The target is a gluconate 2-dehydrogenase subunit 3 family protein from Chloroflexota, or possibly one domain of it. Its site is largely helical and mixes hydrophobic, polar and charged side chains.

Target sequence: MPRFLSQSQHSLATAVLDRLIPRQSEMPGAGEVGTADYLDGIAAGSAQLARLFSGGLQDIEIAAARLGSEFEELNGDQQDDVLRGVEADSTQFFDLLVRHTYNGYYSNPKVVELLGLDPRPPQPRGNRVERGDLSSLQVVVERGQAYRDA

The starting design is a three-helix minibinder of 65 residues: MTREELREFLQRKYAEFEAAIDRGDDETARREAREILEAWEEVLGIPLAEPEDVEDMVAYNKSQR

A model of the two together, with the target as the first chain:
Amino acid sequence: MPRFLSQSQHSLATAVLDRLIPRQSEMPGAGEVGTADYLDGIAAGSAQLARLFSGGLQDIEIAAARLGSEFEELNGDQQDDVLRGVEADSTQFFDLLVRHTYNGYYSNPKVVELLGLDPRPPQPRGNRVERGDLSSLQVVVERGQAYRDA
Amino acid sequence: MTREELREFLQRKYAEFEAAIDRGDDETARREAREILEAWEEVLGIPLAEPEDVEDMVAYNKSQR
């Protein structure tokens, strides 16, 4: 059970996180692996984060309601439009949301285990990470620009 | 580093991190958490390893025990 997030907010956060880090190849989405539990846990320990996440999730709910539905019921294009709008209006929240989403996702040992199952090796500076993988992650983080072109 | 080298590094650091959490060794847990997040920061090119991020990772994992 969520400690800080209501059940509704936890469900909302899960759907949001799957847009921030969607399933790609063998790697699961951030909502899919339970990164909302990580956000709930750190918000429970920080009044500042709790305030920012609660307010930001409410902004997402309000923006989705303007489209006539719950965020979770919107299609992917609509969800991305909502998130682009909230990013533009609540930049500090969105930056912190994205950062903590990545921290929760990549600090998860299940993600590291699945990384070993991905058929394409990463390639650091002398051995670069595949551009597609980085571009996809960076595009999602910076997505407000990319999705508008579709 | 290659994908295999990254995976092996992270698997080793996660194992060391988990063991430190289990035994209550906060200094080791913090060090391992920082190294994990710094590795991801370098790979992804986004800031992930601020001191607050390290403390959050440690606190969260302690709460899961």

All structures and outcomes described here are computed predictions, not experimental results.

The first round changes binder leucine 6 to asparagine, leucine 44 to phenylalanine and leucine 48 to arginine. The variant is predicted to bind less tightly than the starting design, which is retained. The leucines originally touch target Leu115, Tyr106 and Tyr102, respectively. Disturbing these hydrophobic contacts is a plausible cost, but the variant cannot be placed reliably, and no single mutation can be blamed.

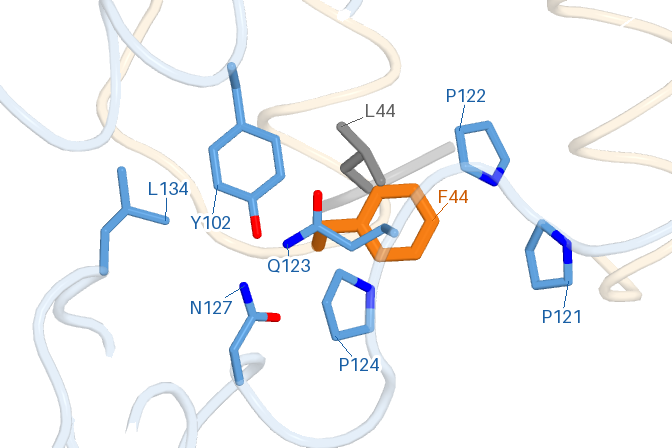
Leucine 44 to phenylalanine, with the old side chain gray, the new one orange and target residues, including Tyr102 and Pro122, blue. Dashes in these pictures mark polar contacts in a single prediction; the discussion ignores those that don't recur across predictions.

For binder threonine 2 to leucine, predicted affinity is similar to that of the best design so far. Neither residue holds a steady contact, although the binder shifts and its Arg3 loses some contacts with target Leu115 and Asp118. Mutations that merely tie are not carried forward.

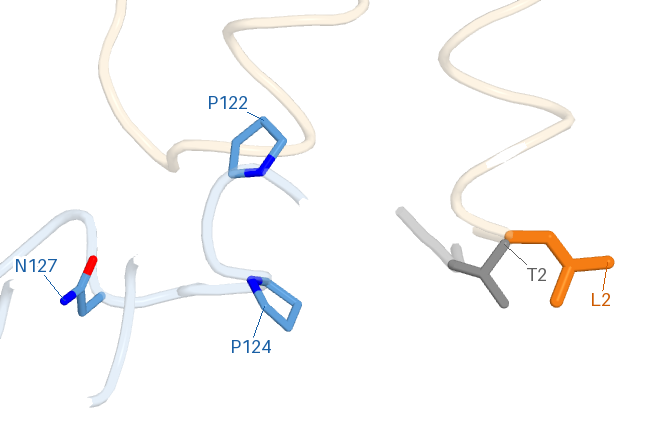
Threonine 2 to leucine, with target Pro122, Pro124 and Asn127.

Changing glutamate 50 to glutamine, in a binder loop, leaves the modelled association about the same. Glutamate rests against target Arg99, whereas glutamine only grazes it, so the negative charge seems dispensable here.

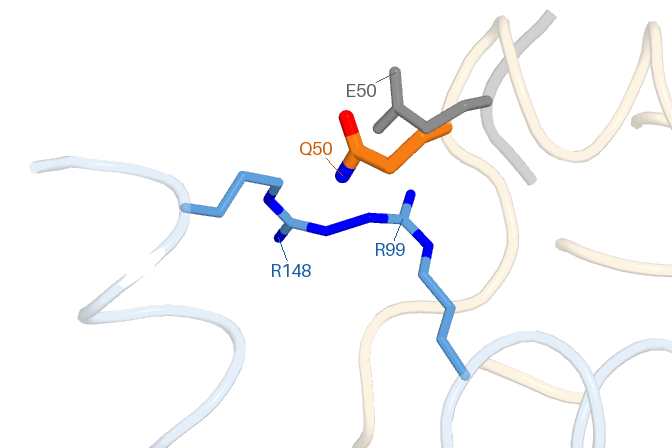
Glutamate 50 to glutamine, with target Arg99 and Arg148.

Taken alone, leucine 10 to phenylalanine gives a binder expected to hold about as tightly as the best design so far. Either hydrophobic side chain reaches target Val112 from the first helix, and the larger ring brings no evident advantage.

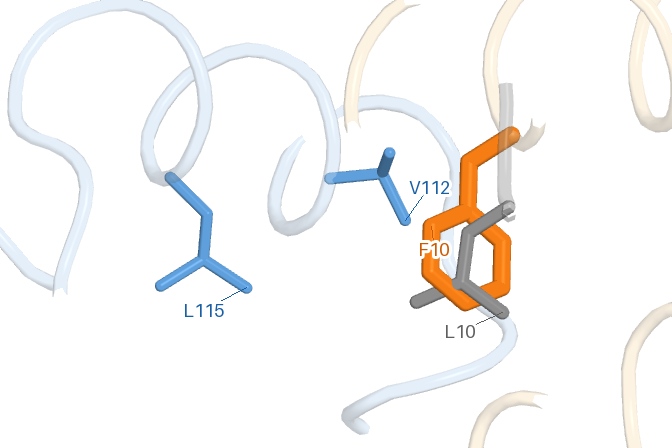
Leucine 10 to phenylalanine, with target Val112 and Leu115.

For binder methionine 1 to tryptophan, computed affinity is similar. Neither side chain engages the target consistently from this end of the chain.

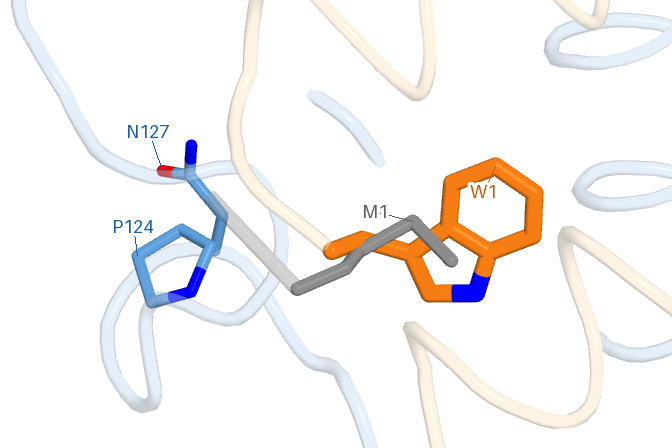
Methionine 1 to tryptophan, with target Pro124 and Asn127.

Changing aspartate 53 to phenylalanine, in the binder's third helix, strengthens the predicted association and is carried forward. Aspartate forms a salt bridge with target Arg99 and a hydrogen bond to Asn103; phenylalanine instead lies against target Leu96, Arg99 and His100. The binder shifts, bringing its Pro47 and Leu48 onto that arginine. The gain may come from the new packing, or from removing a charge that is costly to shield from water.

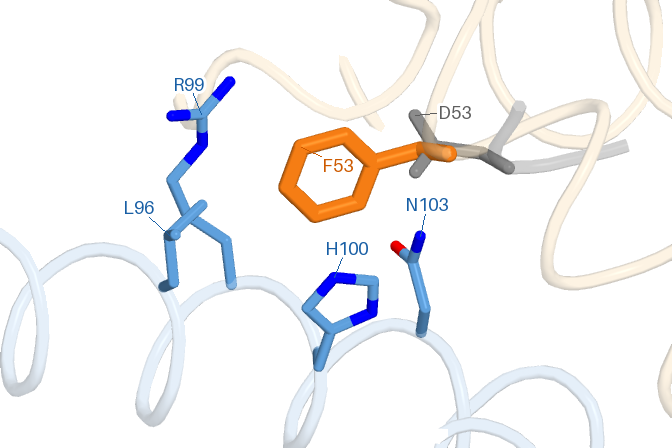
Aspartate 53 to phenylalanine, with target Leu96, Arg99, His100 and Asn103.

The next round combines binder arginine 3 to leucine, isoleucine 46 to lysine and serine 63 to aspartate. This variant is expected to bind less tightly than the best design so far and is dropped. Position 3 moves from target Pro119 to Leu115, and the new aspartate meets target Met1. The lysine still touches target Tyr102 but brings charge to a hydrophobic contact, one possible cost among the three changes.

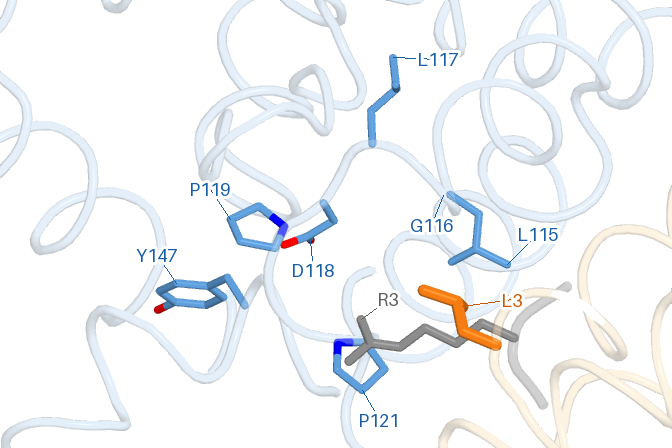
Arginine 3 to leucine, with target Leu115, Asp118 and Pro119.

For tyrosine 60 to phenylalanine, in the binder's third helix, predicted affinity is similar. Both rings cover target Tyr38 and Gly41, and phenylalanine also reaches Asp37. The hydroxyl appears unnecessary, though tyrosine stays after this round.

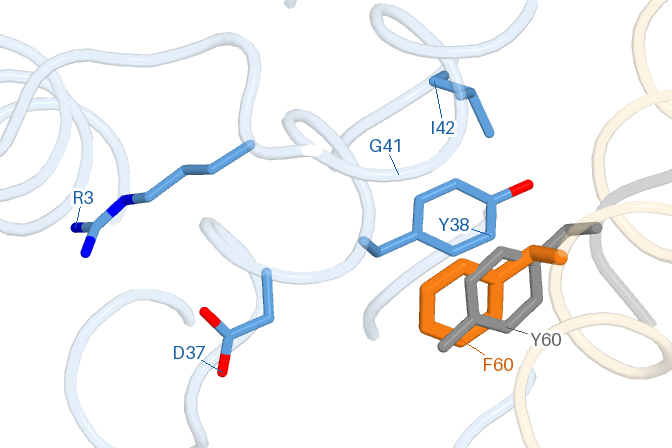
Tyrosine 60 to phenylalanine, with target Asp37, Tyr38 and Gly41.

Changing glutamate 4 to methionine, in the binder's first helix, weakens the modelled association and is discarded. Glutamate has no stable partner, while methionine brushes target Gly116, which binder Arg7 now touches too. These contacts do not explain the loss.

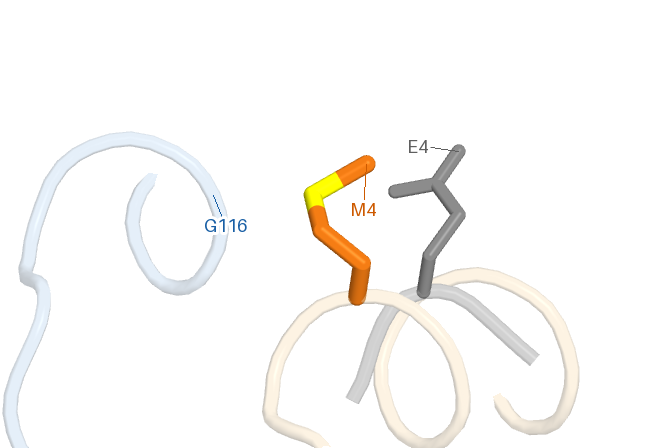
Glutamate 4 to methionine, with target Gly116.

With glutamate 16 to alanine, tyrosine 60 to phenylalanine and asparagine 61 to tyrosine, the binder is predicted to hold more tightly than the best design so far, and all three are kept. Unlike the asparagine, binder Tyr61 engages target Ser107, through packing and hydrogen bonds to both backbone and side chain. Position 16 makes no steady contact, and Phe60 is neutral by itself, so Tyr61 is the likeliest contributor, although it is not tested alone.

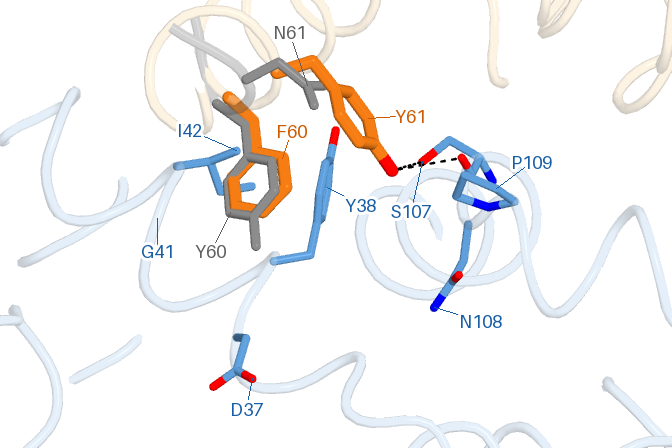
Tyrosine 60 to phenylalanine and asparagine 61 to tyrosine, with target Tyr38, Gly41 and Ser107.

For leucine 37 to glutamate, in the binder's second helix, computed affinity is similar, and leucine stays. Its contact with target Asn103 disappears, but in the shifted pose binder Leu10 meets target Val112 and binder Tyr14 meets target Asn108 and Pro109, perhaps in compensation.

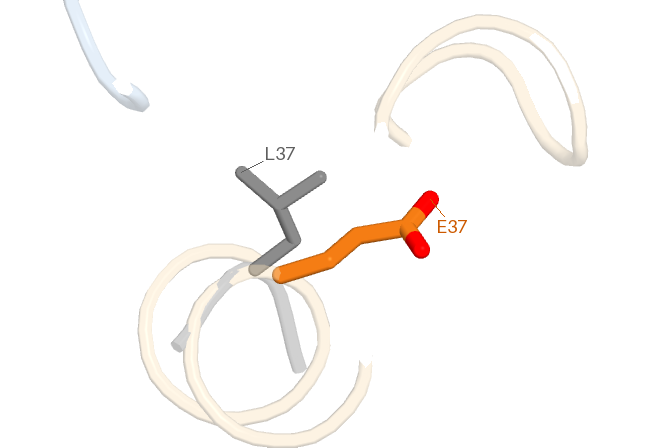
Leucine 37 to glutamate, with the old binder laid onto the new pose and no target residue near enough to draw.

Together, binder proline 47 to serine, glutamate 50 to tyrosine and phenylalanine 60 to threonine greatly weaken the predicted association and are dropped. Position 47 keeps its backbone hydrogen bond to target Arg99 but loses its packing, and position 50 trades a salt bridge with that arginine for a hydrogen bond. The small threonine scarcely reaches target Tyr38. Any of these losses may contribute.

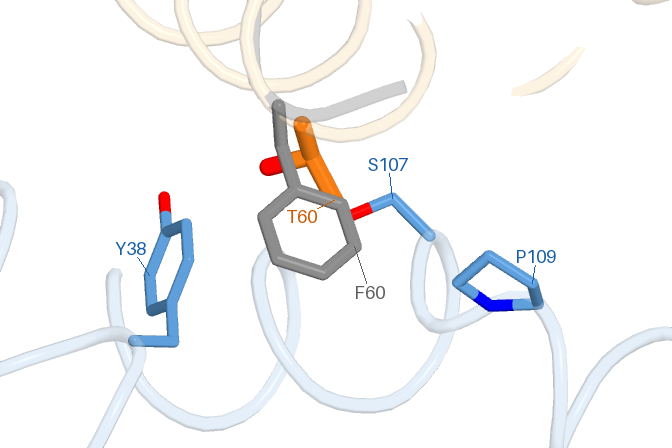
Phenylalanine 60 to threonine near target Tyr38, Ser107 and Pro109, with the old binder laid onto the new pose.

Taken alone, methionine 57 to aspartate gives a binder expected to hold far less tightly, so methionine stays. From the third helix it rests on target Ser107, whereas aspartate hydrogen-bonds to target Tyr38 and Ser107. Those bonds probably fail to repay the cost of stripping water from a carboxylate and losing nonpolar packing.

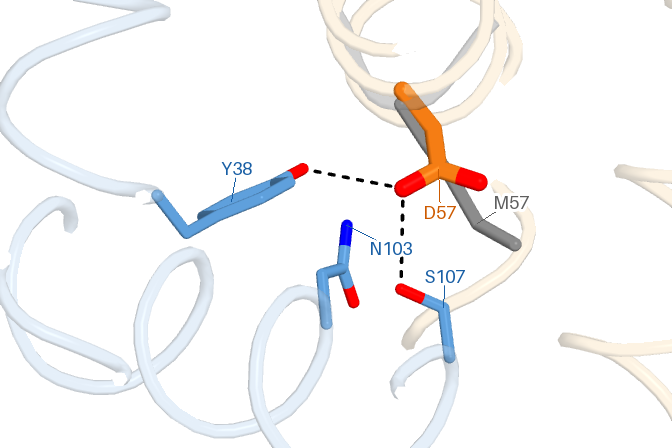
Methionine 57 to aspartate, with target Tyr38, Asn103 and Ser107.

For binder phenylalanine 60 to histidine, predicted affinity is far lower, and the mutation is rejected. Histidine keeps target Tyr38 but exchanges Asp37 and Gly41 for Ile42, while binder Met57 and Tyr61 lose their packing against target Ser107. A helical glycine leaves a shallow surface that may suit a six-membered carbon ring better than a smaller, polar one.

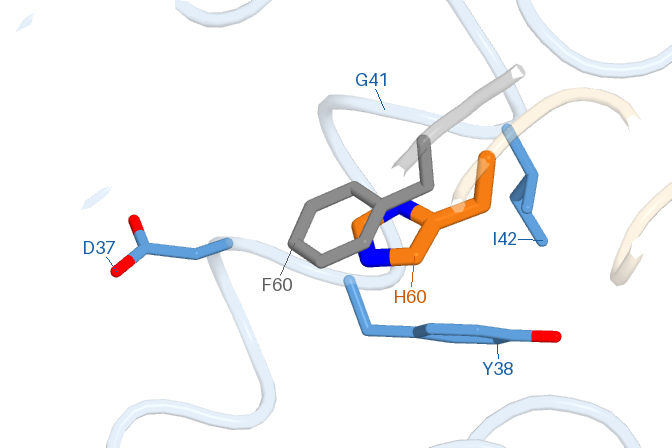
Phenylalanine 60 to histidine, with target Asp37, Tyr38, Gly41 and Ile42.

Relative to the best design so far, binder phenylalanine 53 to tyrosine weakens the modelled association and is not kept. The ring retains target Arg99 and His100 but leaves Leu96 for Asn103, and binder Leu37 and Leu48 lose contacts. Accommodating a hydroxyl at the ring's tip may displace the neighboring packing.

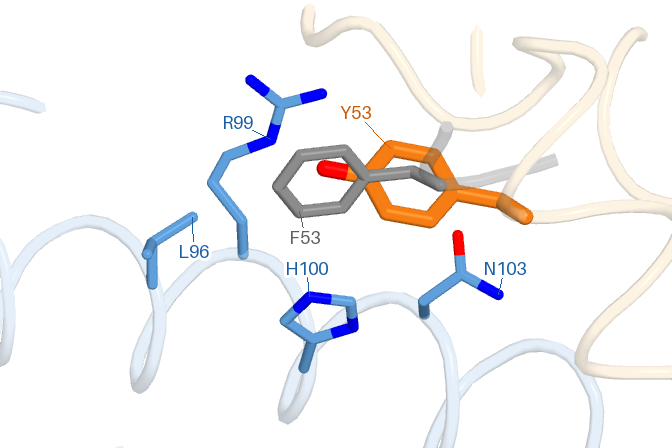
Phenylalanine 53 to tyrosine, with target Leu96, Arg99, His100 and Asn103.

Taken alone, glutamate 18 to aspartate gives a binder predicted to hold far more tightly, and it becomes the best design so far. This first-helix position only skims the target, at Pro109 before and Pro119 after. The pose shifts, however: binder Arg3 gains packing and a hydrogen bond with target Gln138, and binder Arg7 moves from target Gly116 to Leu117. The benefit seems indirect, and the contacts do not show why a shorter side chain prompts it.

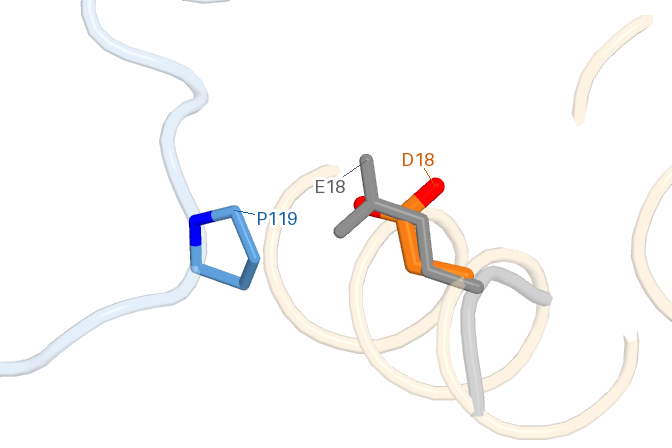
Glutamate 18 to aspartate near target Pro119, with the old binder laid onto the new pose.

For binder phenylalanine 53 to glutamine, phenylalanine 60 to lysine and tyrosine 61 to leucine together, computed affinity is far lower, and none is kept. No dependable pose emerges. Losing the rings that meet target Leu96, Tyr38 and Ser107 is a likely cause, though their shares cannot be separated.

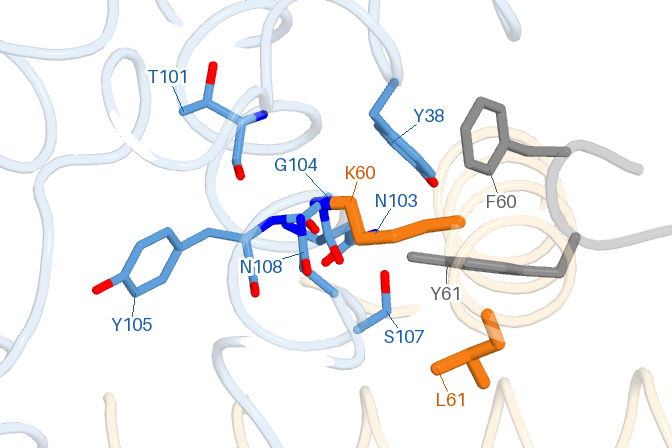
Phenylalanine 60 to lysine and tyrosine 61 to leucine near target Tyr38 and Ser107, with the variant laid onto the earlier design's pose.

Changing binder phenylalanine 53 to serine leaves the predicted association about the same, so phenylalanine stays. Serine gives up the ring's packing but hydrogen-bonds to target Asn103, while binder Asp56 and Phe60 gain contacts. A ring is thus not essential in this design, which suggests that the earlier gain here owes something to removing aspartate's charge.

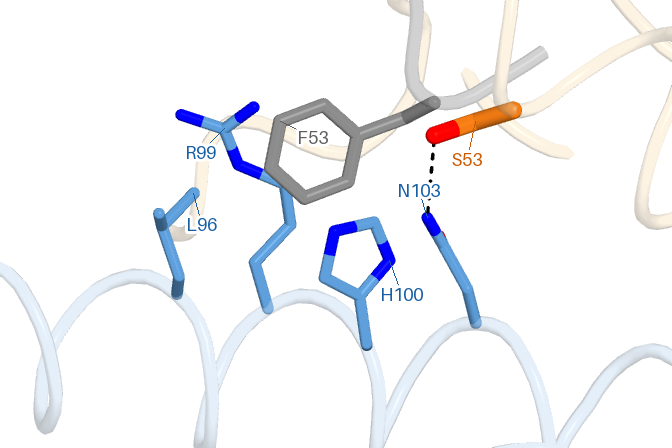
Phenylalanine 53 to serine, with target Leu96, Arg99, His100 and Asn103.

With glutamine 11 to asparagine, leucine 48 to tyrosine and phenylalanine 53 to tyrosine, the binder is expected to hold far less tightly, and the set is dropped. The shorter asparagine loses the hydrogen bond to the backbone of target Gly116 and the contact with Leu117. Position 48 leaves target Arg99 and Asn103 for Tyr102, and position 53 again loses target Leu96. Binder Tyr53 is unfavorable alone in an earlier round, and the other mutations may add to its cost.

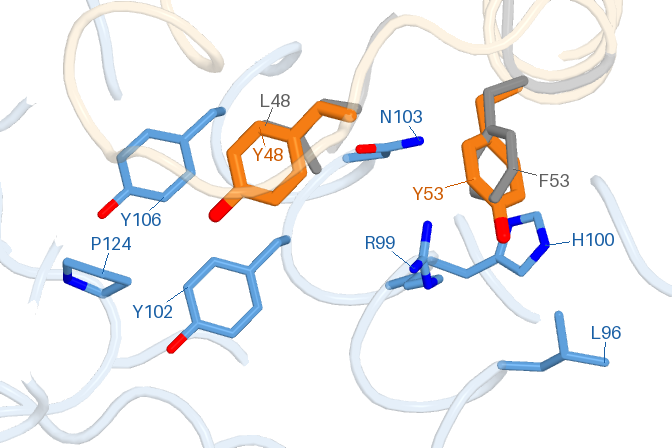
Phenylalanine 53 to tyrosine and leucine 48 to tyrosine near target Arg99, Tyr102 and Asn103, with the old binder laid onto the new pose.

The best design overall carries glutamate 16 to alanine, glutamate 18 to aspartate, aspartate 53 to phenylalanine, tyrosine 60 to phenylalanine and asparagine 61 to tyrosine. It is predicted to bind far more tightly than the start, with a confidently modelled interface.

Final sequence: MTREELREFLQRKYAAFDAAIDRGDDETARREAREILEAWEEVLGIPLAEPEFVEDMVAFYKSQR

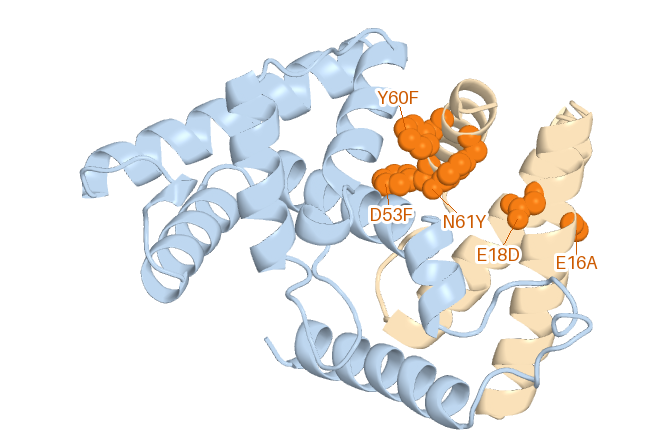
The final complex, with the target pale blue, the binder pale orange and side chains that differ from the start as orange spheres.

The predictions favor a binder whose third helix presents uncharged side chains at positions 53, 57, 60 and 61. Phenylalanine or tyrosine suits position 60, over target Tyr38 and Gly41, while methionine at 57 and probably tyrosine at 61 suit target Ser107. At 53, phenylalanine against target Leu96, Arg99 and His100 and serine bonded to Asn103 fare about equally.

Elsewhere in the modelled interface, binder Trp40, Val43, Leu44 and Ile46 form a hydrophobic patch against a target surface that includes Tyr102, Tyr106 and Val140. Binder Pro47, Leu48 and Glu50 surround target Arg99. Aspartate is favored at 18, apparently for a pose that sets the first helix against target Leu117 and Gln138.

The predictions disfavor aspartate at 53 or 57, tyrosine at 53, histidine at 60 and methionine at 4, as well as the combined replacements tried for the third helix's rings or for leucines 6, 44 and 48. On this surface, a new hydrogen bond does not reliably make up for lost packing.